Student: This site on YqfC, an uncharacterized Bacillus subtilis protein, mixes greasy strand residues with charged side chains and polar loops. How can an antibody Fv cover the former while satisfying the latter?

The target is: MGQRKNRMKAWLTRALEIPPDVMMDLPRITMVGRLHIYIENHRGLLLFSENEVRLMLKQGQCIISGKNFVIKAILPEEILLEGTIDVVRYVES

The starting binder is: VH: EVQLVQSGAEVKKPGESLKISCKGSGYDFTFSVLGWVRQMPGKGLEWMGIIFPDDSDTRYSPSFQGQVTISADKSISTAYLQWSSLKASDTAMYYCARIGPWTPSPYGRPYWGQGTLVTVSS VL: QSVLTQPPSVSGAPGQRVTISCTGSSSNTDARLFVHWYQQLPGTAPKLLIYGNDERPSGVPDRFSGSKSGTSASLAITGLQSEDEADYYCQSGGINNGPIVFGGGTKLTVL

Predicted complex (target, then binder):
């Protein structure tokens, strides 16, 4: 699990030509179609329901509204969701 | 050191209003979520609702929707629980709690206030 | 609304080991959520014993321990002492029912 996670992050860094230290610091939401949502560099899950995901970030929070959310995988700073995204917004502190 | 300090005990009559407070210190008040918990005499813990102090988004348990108001003033790191018209059945201990993330995180440790006893009697 | 099920009471003699269970739903999502444990002595506020399934805050004796497997969590108390007589609550974030879910509480009696 940890090695698979590390390879995913390394692949994304290389594919997007983003410096590795920038990739490690920024919150990222990657959608694969309308069905899969991958979130990196969050600091924890504050709220989860079928319609809403609220994540703690280094600064502020990220709120994702939608439908039929299911957690497929969750790690300290990464989460894989299935569901339909309607709105993504950030709340700054 | 993280602390949540609640306002003092209250003795009220039915029909009176009341606003009790919970002041956080030792952390960024907007960092996580704050919840209010009721414990009626001899009973278990019941969550009433939560507030995200950063944007004041507030969520209530179905049993408490419309019965109380939860609010926060992040400029003074304070959350509030408020009744417009108290009933004898509101007699209980009320706690505030900082609720951490649900996932593995160093920020996941919850902290509780000392409680505020509210007594409502004729 | 999600429910955390605890036995209403448990008992043990001084020096023995007791465990208190806290069982959530069988969903994959609930299997990933943290469980916290609180001790409430008579007439006092709840005190955090265990957070994040198995972490002890400073000042909590190591005879208190927590564990979680899937949707089932357990608080273990070894070397039972009379001052352990209290109510014990588990708490986790609820799916579909809000961010706070408490178990119904378990009264521990020291015989």
């Amino acid at each position: 699990m940890g090695q698979r996670k590390n390879r995913m992050k390394a692949w994304l860094t290389r594919a997007l030509e983003i410096p590795p230290d920038v990739m490690m610091d920024l919150p990222r939401i990657t959608m694969v179609g309308r069905l899969h949502i991958y979130i990196e560099n969050h600091r924890g899950l504050l709220l989860f329901s079928e319609n809403e995901v609220r994540l703690m970030l280094k600064q502020g929070q990220c709120i994702i509204s939608g439908k039929n959310f299911v957690i497929k995988a969750i790690l300290p700073e990464e989460i894989l969701l299935e569901g339909t995204i309607d709105v993504v917004r950030y709340v700054e502190s | 050191e993280v602390q949540l300090v609640q306002s003092g005990a209250e003795v009220k009559k039915p029909g009176e209003s009341l606003k009790i407070s919970c002041k956080g210190s030792g952390y960024d008040f907007t960092f996580s979520v704050l919840g209010w918990v009721r414990q009626m005499p001899g009973k278990g813990l019941e969550w009433m609702g939560i507030i995200f102090p950063d944007d004041s988004d507030t969520r209530y348990s179905p049993s408490f929707q419309g019965q109380v108001t939860i609010s926060a003033d992040k400029s003074i790191s304070t959350a509030y629980l408020q009744w417009s018209s108290l009933k004898a059945s509101d007699t209980a201990m009320y706690y505030c709690a900082r609720i951490g993330p649900w996932t593995p995180s160093p920020y996941g440790r919850p902290y509780w206030g000392q409680g505020t006893l509210v007594t409502v009697s004729s | 609304q999600s429910v955390l099920t605890q036995p209403p009471s448990v008992s043990g003699a001084p020096g023995q080991r007791v465990t208190i269970s806290c069982t959530g739903s069988s969903s994959n999502t609930d299997a990933r959520l943290f469980v916290h444990w609180y001790q409430q002595l008579p007439g006092t506020a709840p005190k955090l014993l265990i957070y994040g399934n198995d972490e002890r805050p400073s000042g909590v004796p190591d005879r208190f321990s927590g564990s979680k497997s899937g949707t089932s969590a357990s608080l273990a108390i070894t070397g039972l002492q009379s001052e352990d007589e209290a109510d014990y609550y588990c708490q986790s974030g609820g799916i579909n029912n809000g961010p706070i879910v408490f178990g119904g509480g378990t009264k521990l009696t020291v015989l």

Tutor: All structures and outcomes here are computed predictions, not laboratory measurements. Numbering is sequential along each chain. Binder residues are marked heavy or light; all others are the target's.

Student: The starting design has no reliable pose to read contacts from. Predict the consequence of light arginine 32 to isoleucine for target engagement.

Tutor: Probably no change in predicted engagement. The placement remains uncertain, and the start stays the running best.

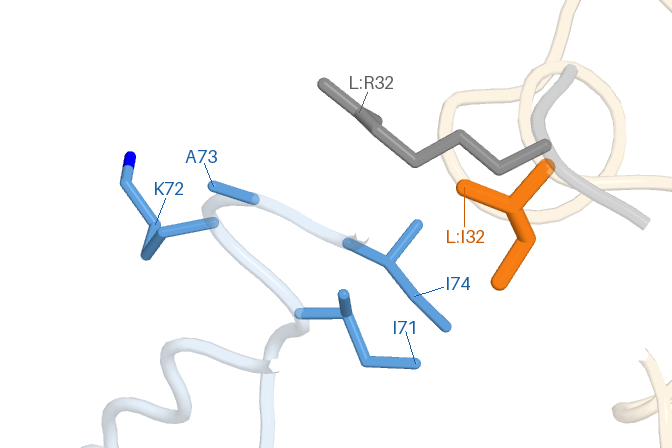
Light arginine 32 to isoleucine, with the old side chain gray, the new one orange, and target Ile71 to Ile74 blue. In every panel, a dashed line is a polar contact in that particular model; the discussion ignores those that don't recur across predictions.

Student: Heavy Trp102 likewise has no dependable contacts. Would heavy tryptophan 102 to leucine likely compromise the binder's hold?

Tutor: Unlikely; the predicted hold tightens, making this the running best. Heavy Leu102, in CDR-H3, forms a backbone-to-backbone hydrogen bond with Leu45 and nestles against Leu45, Leu46 and Leu47. A smaller side chain may let the two backbones meet.

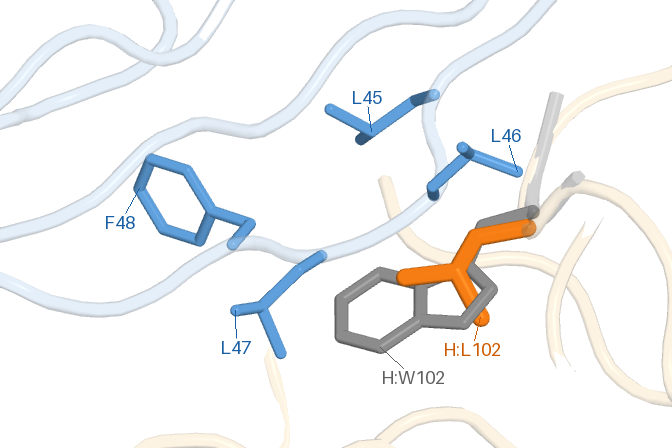
Heavy tryptophan 102 to leucine, beside target Leu45 to Phe48.

Student: Heavy Thr103 touches Leu45 and Ile74 and hydrogen-bonds to Leu45's backbone. Light Arg32 touches Ile71 and bonds to its backbone, while heavy Pro110 has no stable contact. How does binding shift with heavy threonine 103 to glycine, heavy proline 110 to serine and light arginine 32 to leucine?

Tutor: It shifts downward in the prediction, and no clear pose remains. Adding glycine and removing proline might loosen CDR-H3, but this trial cannot separate the substitutions.

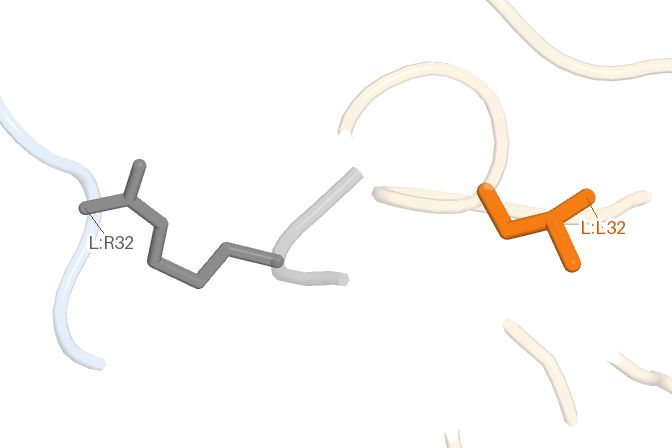
Light arginine 32 to leucine, with the old binder overlaid on the new pose and no target residue near enough to draw.

Student: Heavy Phe52, in CDR-H2, rests against Leu46, Leu47 and Arg54. In what direction, if any, would heavy phenylalanine 52 to leucine move binding?

Tutor: Downward, by prediction, with no trustworthy pose. Leucine is also hydrophobic, so the ring's flat shape and reach probably matter.

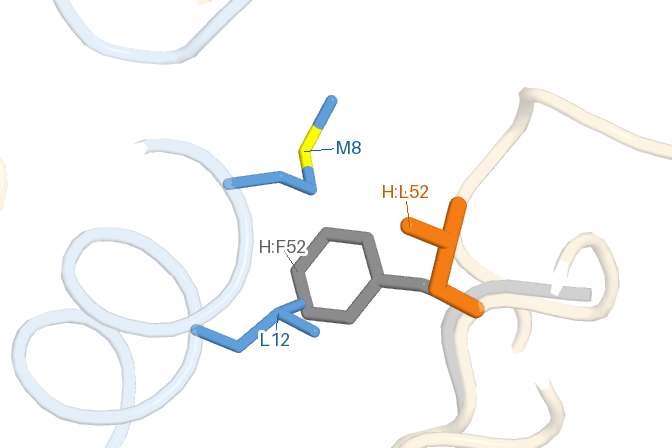
Heavy phenylalanine 52 to leucine, with the old binder overlaid on the new pose and target Met8 and Leu12 drawn.

Student: Besides that ring's contacts, heavy Asp55 forms a salt bridge with Arg54 and touches Val91, and heavy Pro101 lies against Gly44. Rate heavy phenylalanine 52 to glutamine, heavy aspartate 55 to tyrosine and heavy proline 101 to valine together.

Tutor: Most likely harmful to predicted binding, and the pose becomes uncertain. Losing the ring, the salt bridge or proline's rigidity could each contribute.

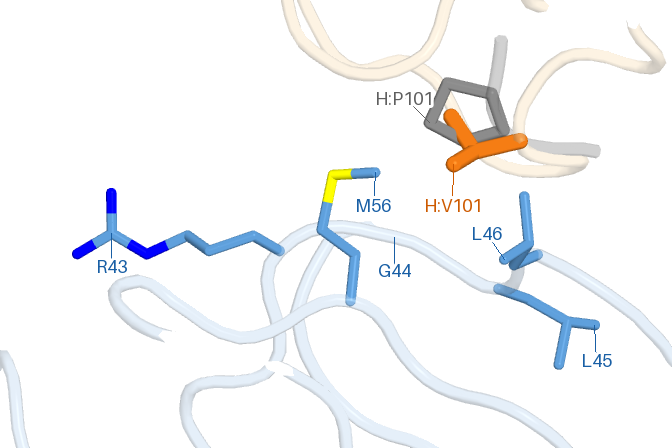
Heavy proline 101 to valine, near target Arg43 to Leu46 and Met56.

Student: Heavy Ser32 grazes Met56, light Arg32 holds Ile71, and light Pro99 touches Leu47. True or false: heavy serine 32 to tyrosine, light arginine 32 to leucine and light proline 99 to isoleucine would cost some binding.

Tutor: False; predicted binding is roughly retained. There is no dependable pose, however, so contacts cannot explain why. The running best stands.

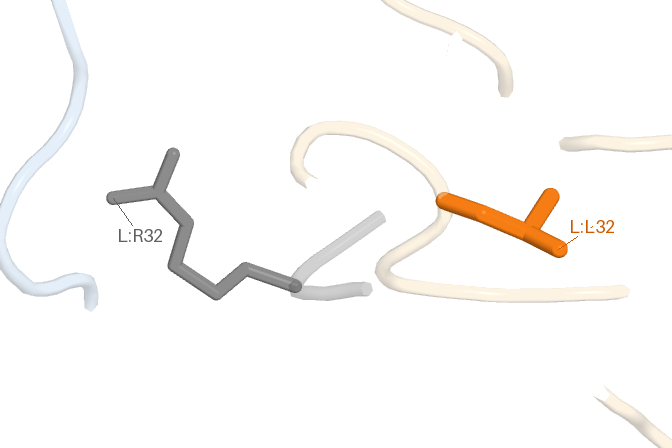
Light arginine 32 to leucine, with the old binder superimposed on the new pose and no target residue within drawing range.

Student: Predict the consequence of light arginine 32 to leucine alone, replacing the side chain that bonds to Ile71's backbone.

Tutor: Probably no change in modelled engagement, and the substitution is not kept. Light Leu32 has no lasting contact and light Pro99 leaves Leu47, while heavy Asp54 and light Ile95 gain hydrogen bonds to the backbones of Ser93 and Ser49, respectively. The arginine seems dispensable, so its replacement alone probably does not explain the earlier loss with heavy Gly103 and heavy Ser110.

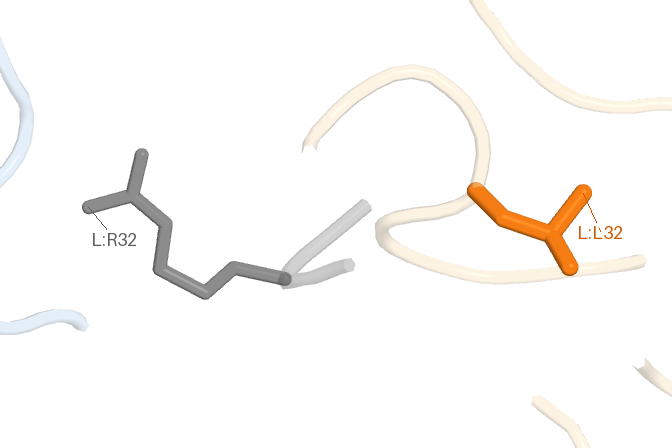
Light arginine 32 to leucine alone, with the old binder overlaid on the new pose and no target residue close enough to show.

Student: Heavy Leu102 bonds to Leu45 through its backbone and touches Leu45 to Leu47. Would heavy leucine 102 to valine likely compromise the hold?

Tutor: Unlikely; the predicted hold stays about the same, though without a reliable pose. This fits a preference for something smaller than tryptophan. Leucine stays.

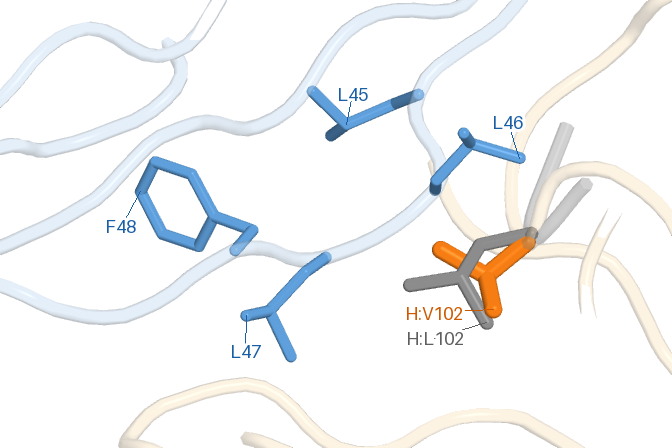
Heavy leucine 102 to valine, beside target Leu45 to Phe48.

Student: Heavy Asp54, in CDR-H2, sits against Val91 and Ser93. How does binding shift, if at all, with heavy aspartate 54 to isoleucine?

Tutor: It shifts far upward in the prediction, and this becomes the running best. Heavy Ile54 contacts Gly60, Gln61, Val91, Glu92 and Ser93. The backbone of heavy Thr30 gains a hydrogen bond to Gln61 and heavy Pro101 reaches Met56, though heavy Thr103 loses its bond to Leu45. An uncharged side chain probably settles here more easily than a carboxylate, which is costly to strip of water and would repel Glu92.

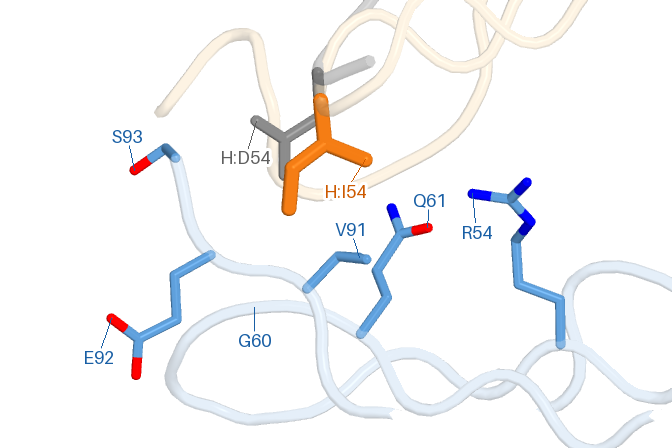
Heavy aspartate 54 to isoleucine, among target Gly60, Gln61 and Val91 to Ser93.

Student: Light Asp30, in CDR-L1, has no consistent target contact. In what direction would light aspartate 30 to arginine move binding?

Tutor: Downward, by prediction. Light Arg30 finds no steady partner either. Heavy Thr30 loses its Gln61 bond, heavy Thr103 regains its Leu45 bond, and packing around Met56 rearranges. These distant changes give no clear explanation.

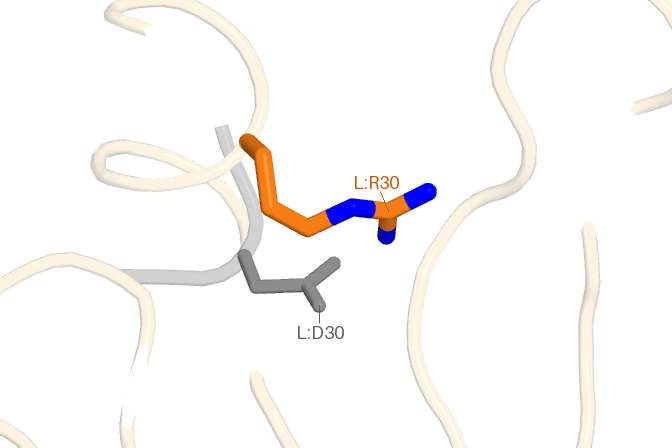
Light aspartate 30 to arginine, with no target residue near enough to draw.

Student: Heavy Thr30, in CDR-H1, touches Ser93 and bonds through its backbone to Gln61. Rate heavy threonine 30 to asparagine.

Tutor: Probably harmful, though the prediction leaves doubt. Heavy Asn30 only brushes Gln61, heavy Phe31 moves off Met56, and heavy Ile54 loses Gln61 and Ser93. Threonine may help position its neighbours, and it stays.

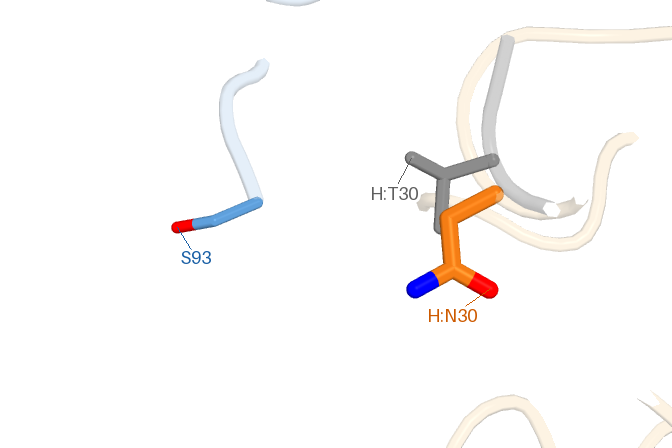
Heavy threonine 30 to asparagine, near target Ser93.

Student: Heavy Phe31 leans on Met56, while light Asp30 and light Gly93 lack stable contacts. True or false: heavy phenylalanine 31 to asparagine, light aspartate 30 to arginine and light glycine 93 to asparagine would cost some binding.

Tutor: False; predicted binding improves, and all three enter the running best. Heavy Asn31 hydrogen-bonds to Gln61 and the backbones of Leu57 and Gly60. Light Asn93 skims Phe48, and light Arg30 remains unpartnered. An amide can both donate and accept hydrogen bonds, which plausibly suits this target loop, but the trial does not isolate its contribution.

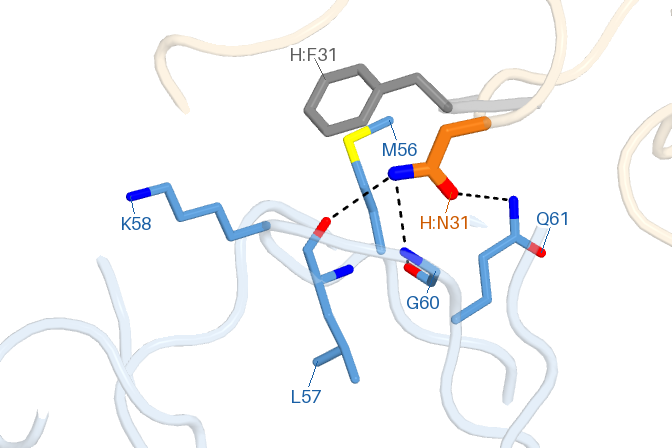
Heavy phenylalanine 31 to asparagine, beside target Met56, Leu57, Gly60 and Gln61.

Student: Heavy Arg59 forms a salt bridge with Glu52 but lies near the positive Arg54. Predict the consequence of heavy arginine 59 to lysine.

Tutor: No change in engagement is expected, so arginine stays. Lysine keeps the salt bridge, suggesting that either positive side chain serves.

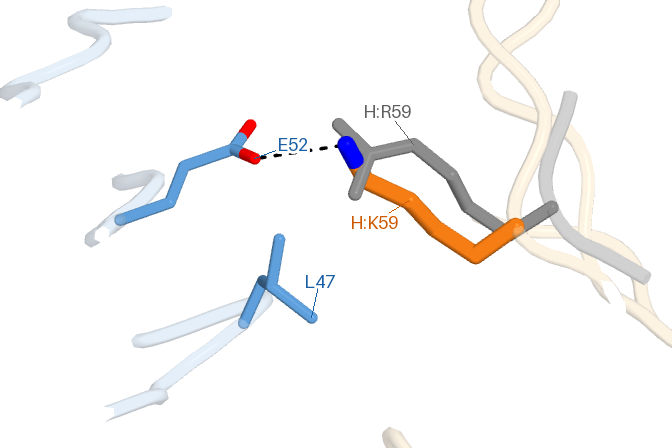
Heavy arginine 59 to lysine, near target Leu47 and Glu52.

Student: Heavy Leu102 touches Leu45 and Leu47, heavy Thr103 touches Leu45 and Ile74, and light Arg32 now contacts Ile71 and Lys72. Would heavy leucine 102 to histidine, heavy threonine 103 to valine and light arginine 32 to isoleucine likely compromise the hold?

Tutor: Unlikely; the computed hold is similar, and none is kept. Heavy His102 preserves the backbone bond to Leu45 and adds Phe48, heavy Val103 meets Ile74 to Pro76, and light Ile32 loses steady contact. Heavy Tyr107 gains bonds to Arg43 and Glu77. Gains and losses may cancel.

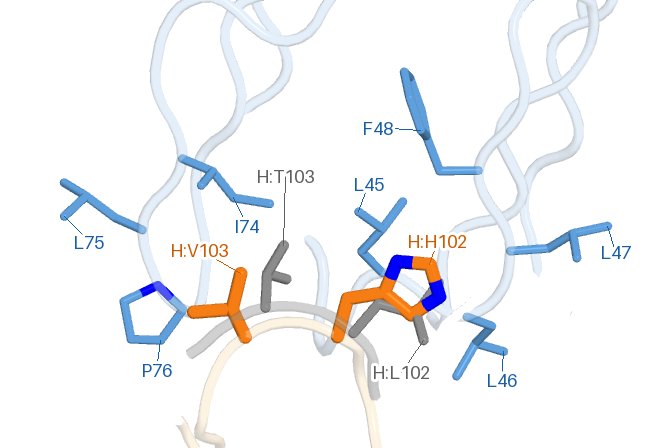
Heavy leucine 102 to histidine and heavy threonine 103 to valine, with target Leu45 to Phe48 and Ile74 to Pro76.

Student: Heavy Ile54 lies against Gly60, Gln61 and Val91 to Ser93. How does binding shift with heavy isoleucine 54 to threonine?

Tutor: It hardly shifts in the prediction, and isoleucine stays. Threonine touches Val91 and Glu92 and hydrogen-bonds to Gln61. Being uncharged may matter more here than being greasy.

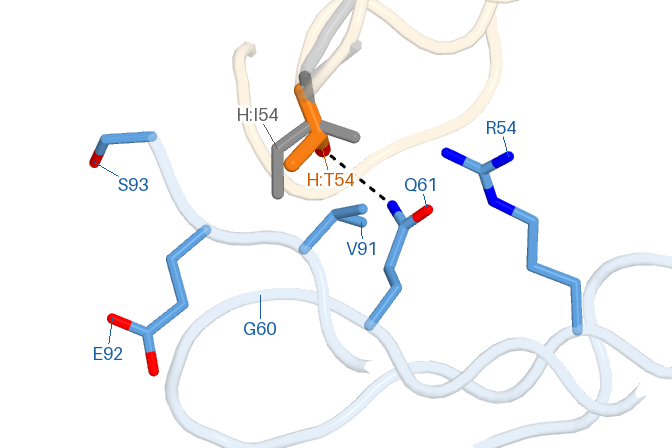
Heavy isoleucine 54 to threonine, among target Gly60, Gln61 and Val91 to Ser93.

Student: Light Thr29 touches Phe48, light Arg32 contacts Ile71 and Lys72, and light Pro99 grazes Leu47. In what direction would light threonine 29 to serine, light arginine 32 to leucine and light proline 99 to isoleucine move binding?

Tutor: No direction; predicted binding stays put, as does the running best. Light Ser29 only brushes Phe48, and the other two have no lasting contact. Light Ala31 now meets Phe48 and Ile71, perhaps compensating.

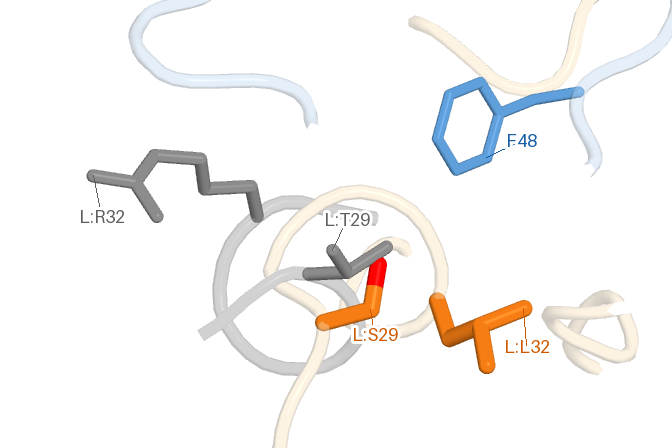
Light arginine 32 to leucine and light threonine 29 to serine, with the old binder overlaid on the new pose and target Phe48 drawn.

Student: Heavy Phe52 now rests on Leu47 and Arg54. Rate heavy phenylalanine 52 to tryptophan.

Tutor: Most likely harmful to predicted binding. Tryptophan touches the same residues and contacts appear elsewhere, so they do not explain the loss. The larger ring may fit less comfortably.

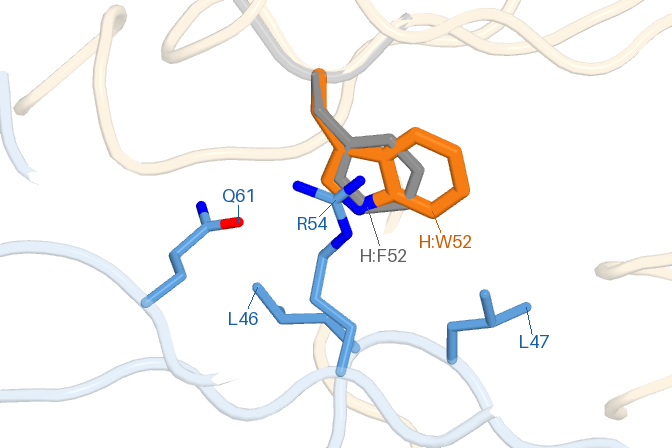
Heavy phenylalanine 52 to tryptophan, near target Leu46, Leu47, Arg54 and Gln61.

Student: Which design is best overall?

Tutor: The one carrying heavy Asn31, heavy Ile54, heavy Leu102, light Arg30 and light Asn93. Its predicted binding is far better than the start's, with a confidently modelled interface.

Its sequence is: VH: EVQLVQSGAEVKKPGESLKISCKGSGYDFTNSVLGWVRQMPGKGLEWMGIIFPIDSDTRYSPSFQGQVTISADKSISTAYLQWSSLKASDTAMYYCARIGPLTPSPYGRPYWGQGTLVTVSS VL: QSVLTQPPSVSGAPGQRVTISCTGSSSNTRARLFVHWYQQLPGTAPKLLIYGNDERPSGVPDRFSGSKSGTSASLAITGLQSEDEADYYCQSNGINNGPIVFGGGTKLTVL

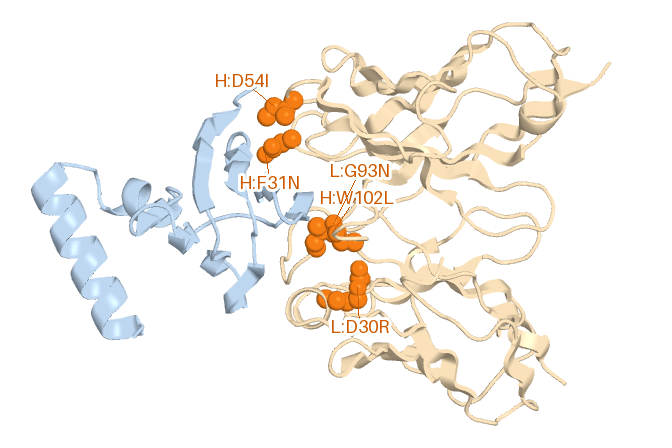
The whole final complex, with the target pale blue, the binder pale orange and side chains that differ from the start as orange spheres.

Student: What does this target want from a binder?

Tutor: The predictions favor an interface carried by the heavy chain. Heavy 102 suits a residue smaller than tryptophan, its backbone paired with Leu45. Heavy 52 prefers phenylalanine against Leu47 and Arg54, and heavy 54 an uncharged side chain beside Val91 and Glu92. Heavy Asn31 offers hydrogen bonds around Gly60, though it is tried only in combination. The modelled interface also pairs heavy Asp55 and heavy Asp57 with Arg54, and a positive residue at heavy 59 with Glu52. Light 32 is forgiving.

The predictions disfavor tryptophan at heavy 102, leucine or tryptophan at heavy 52, aspartate at heavy 54, arginine at light 30 on its own, and probably asparagine at heavy 30.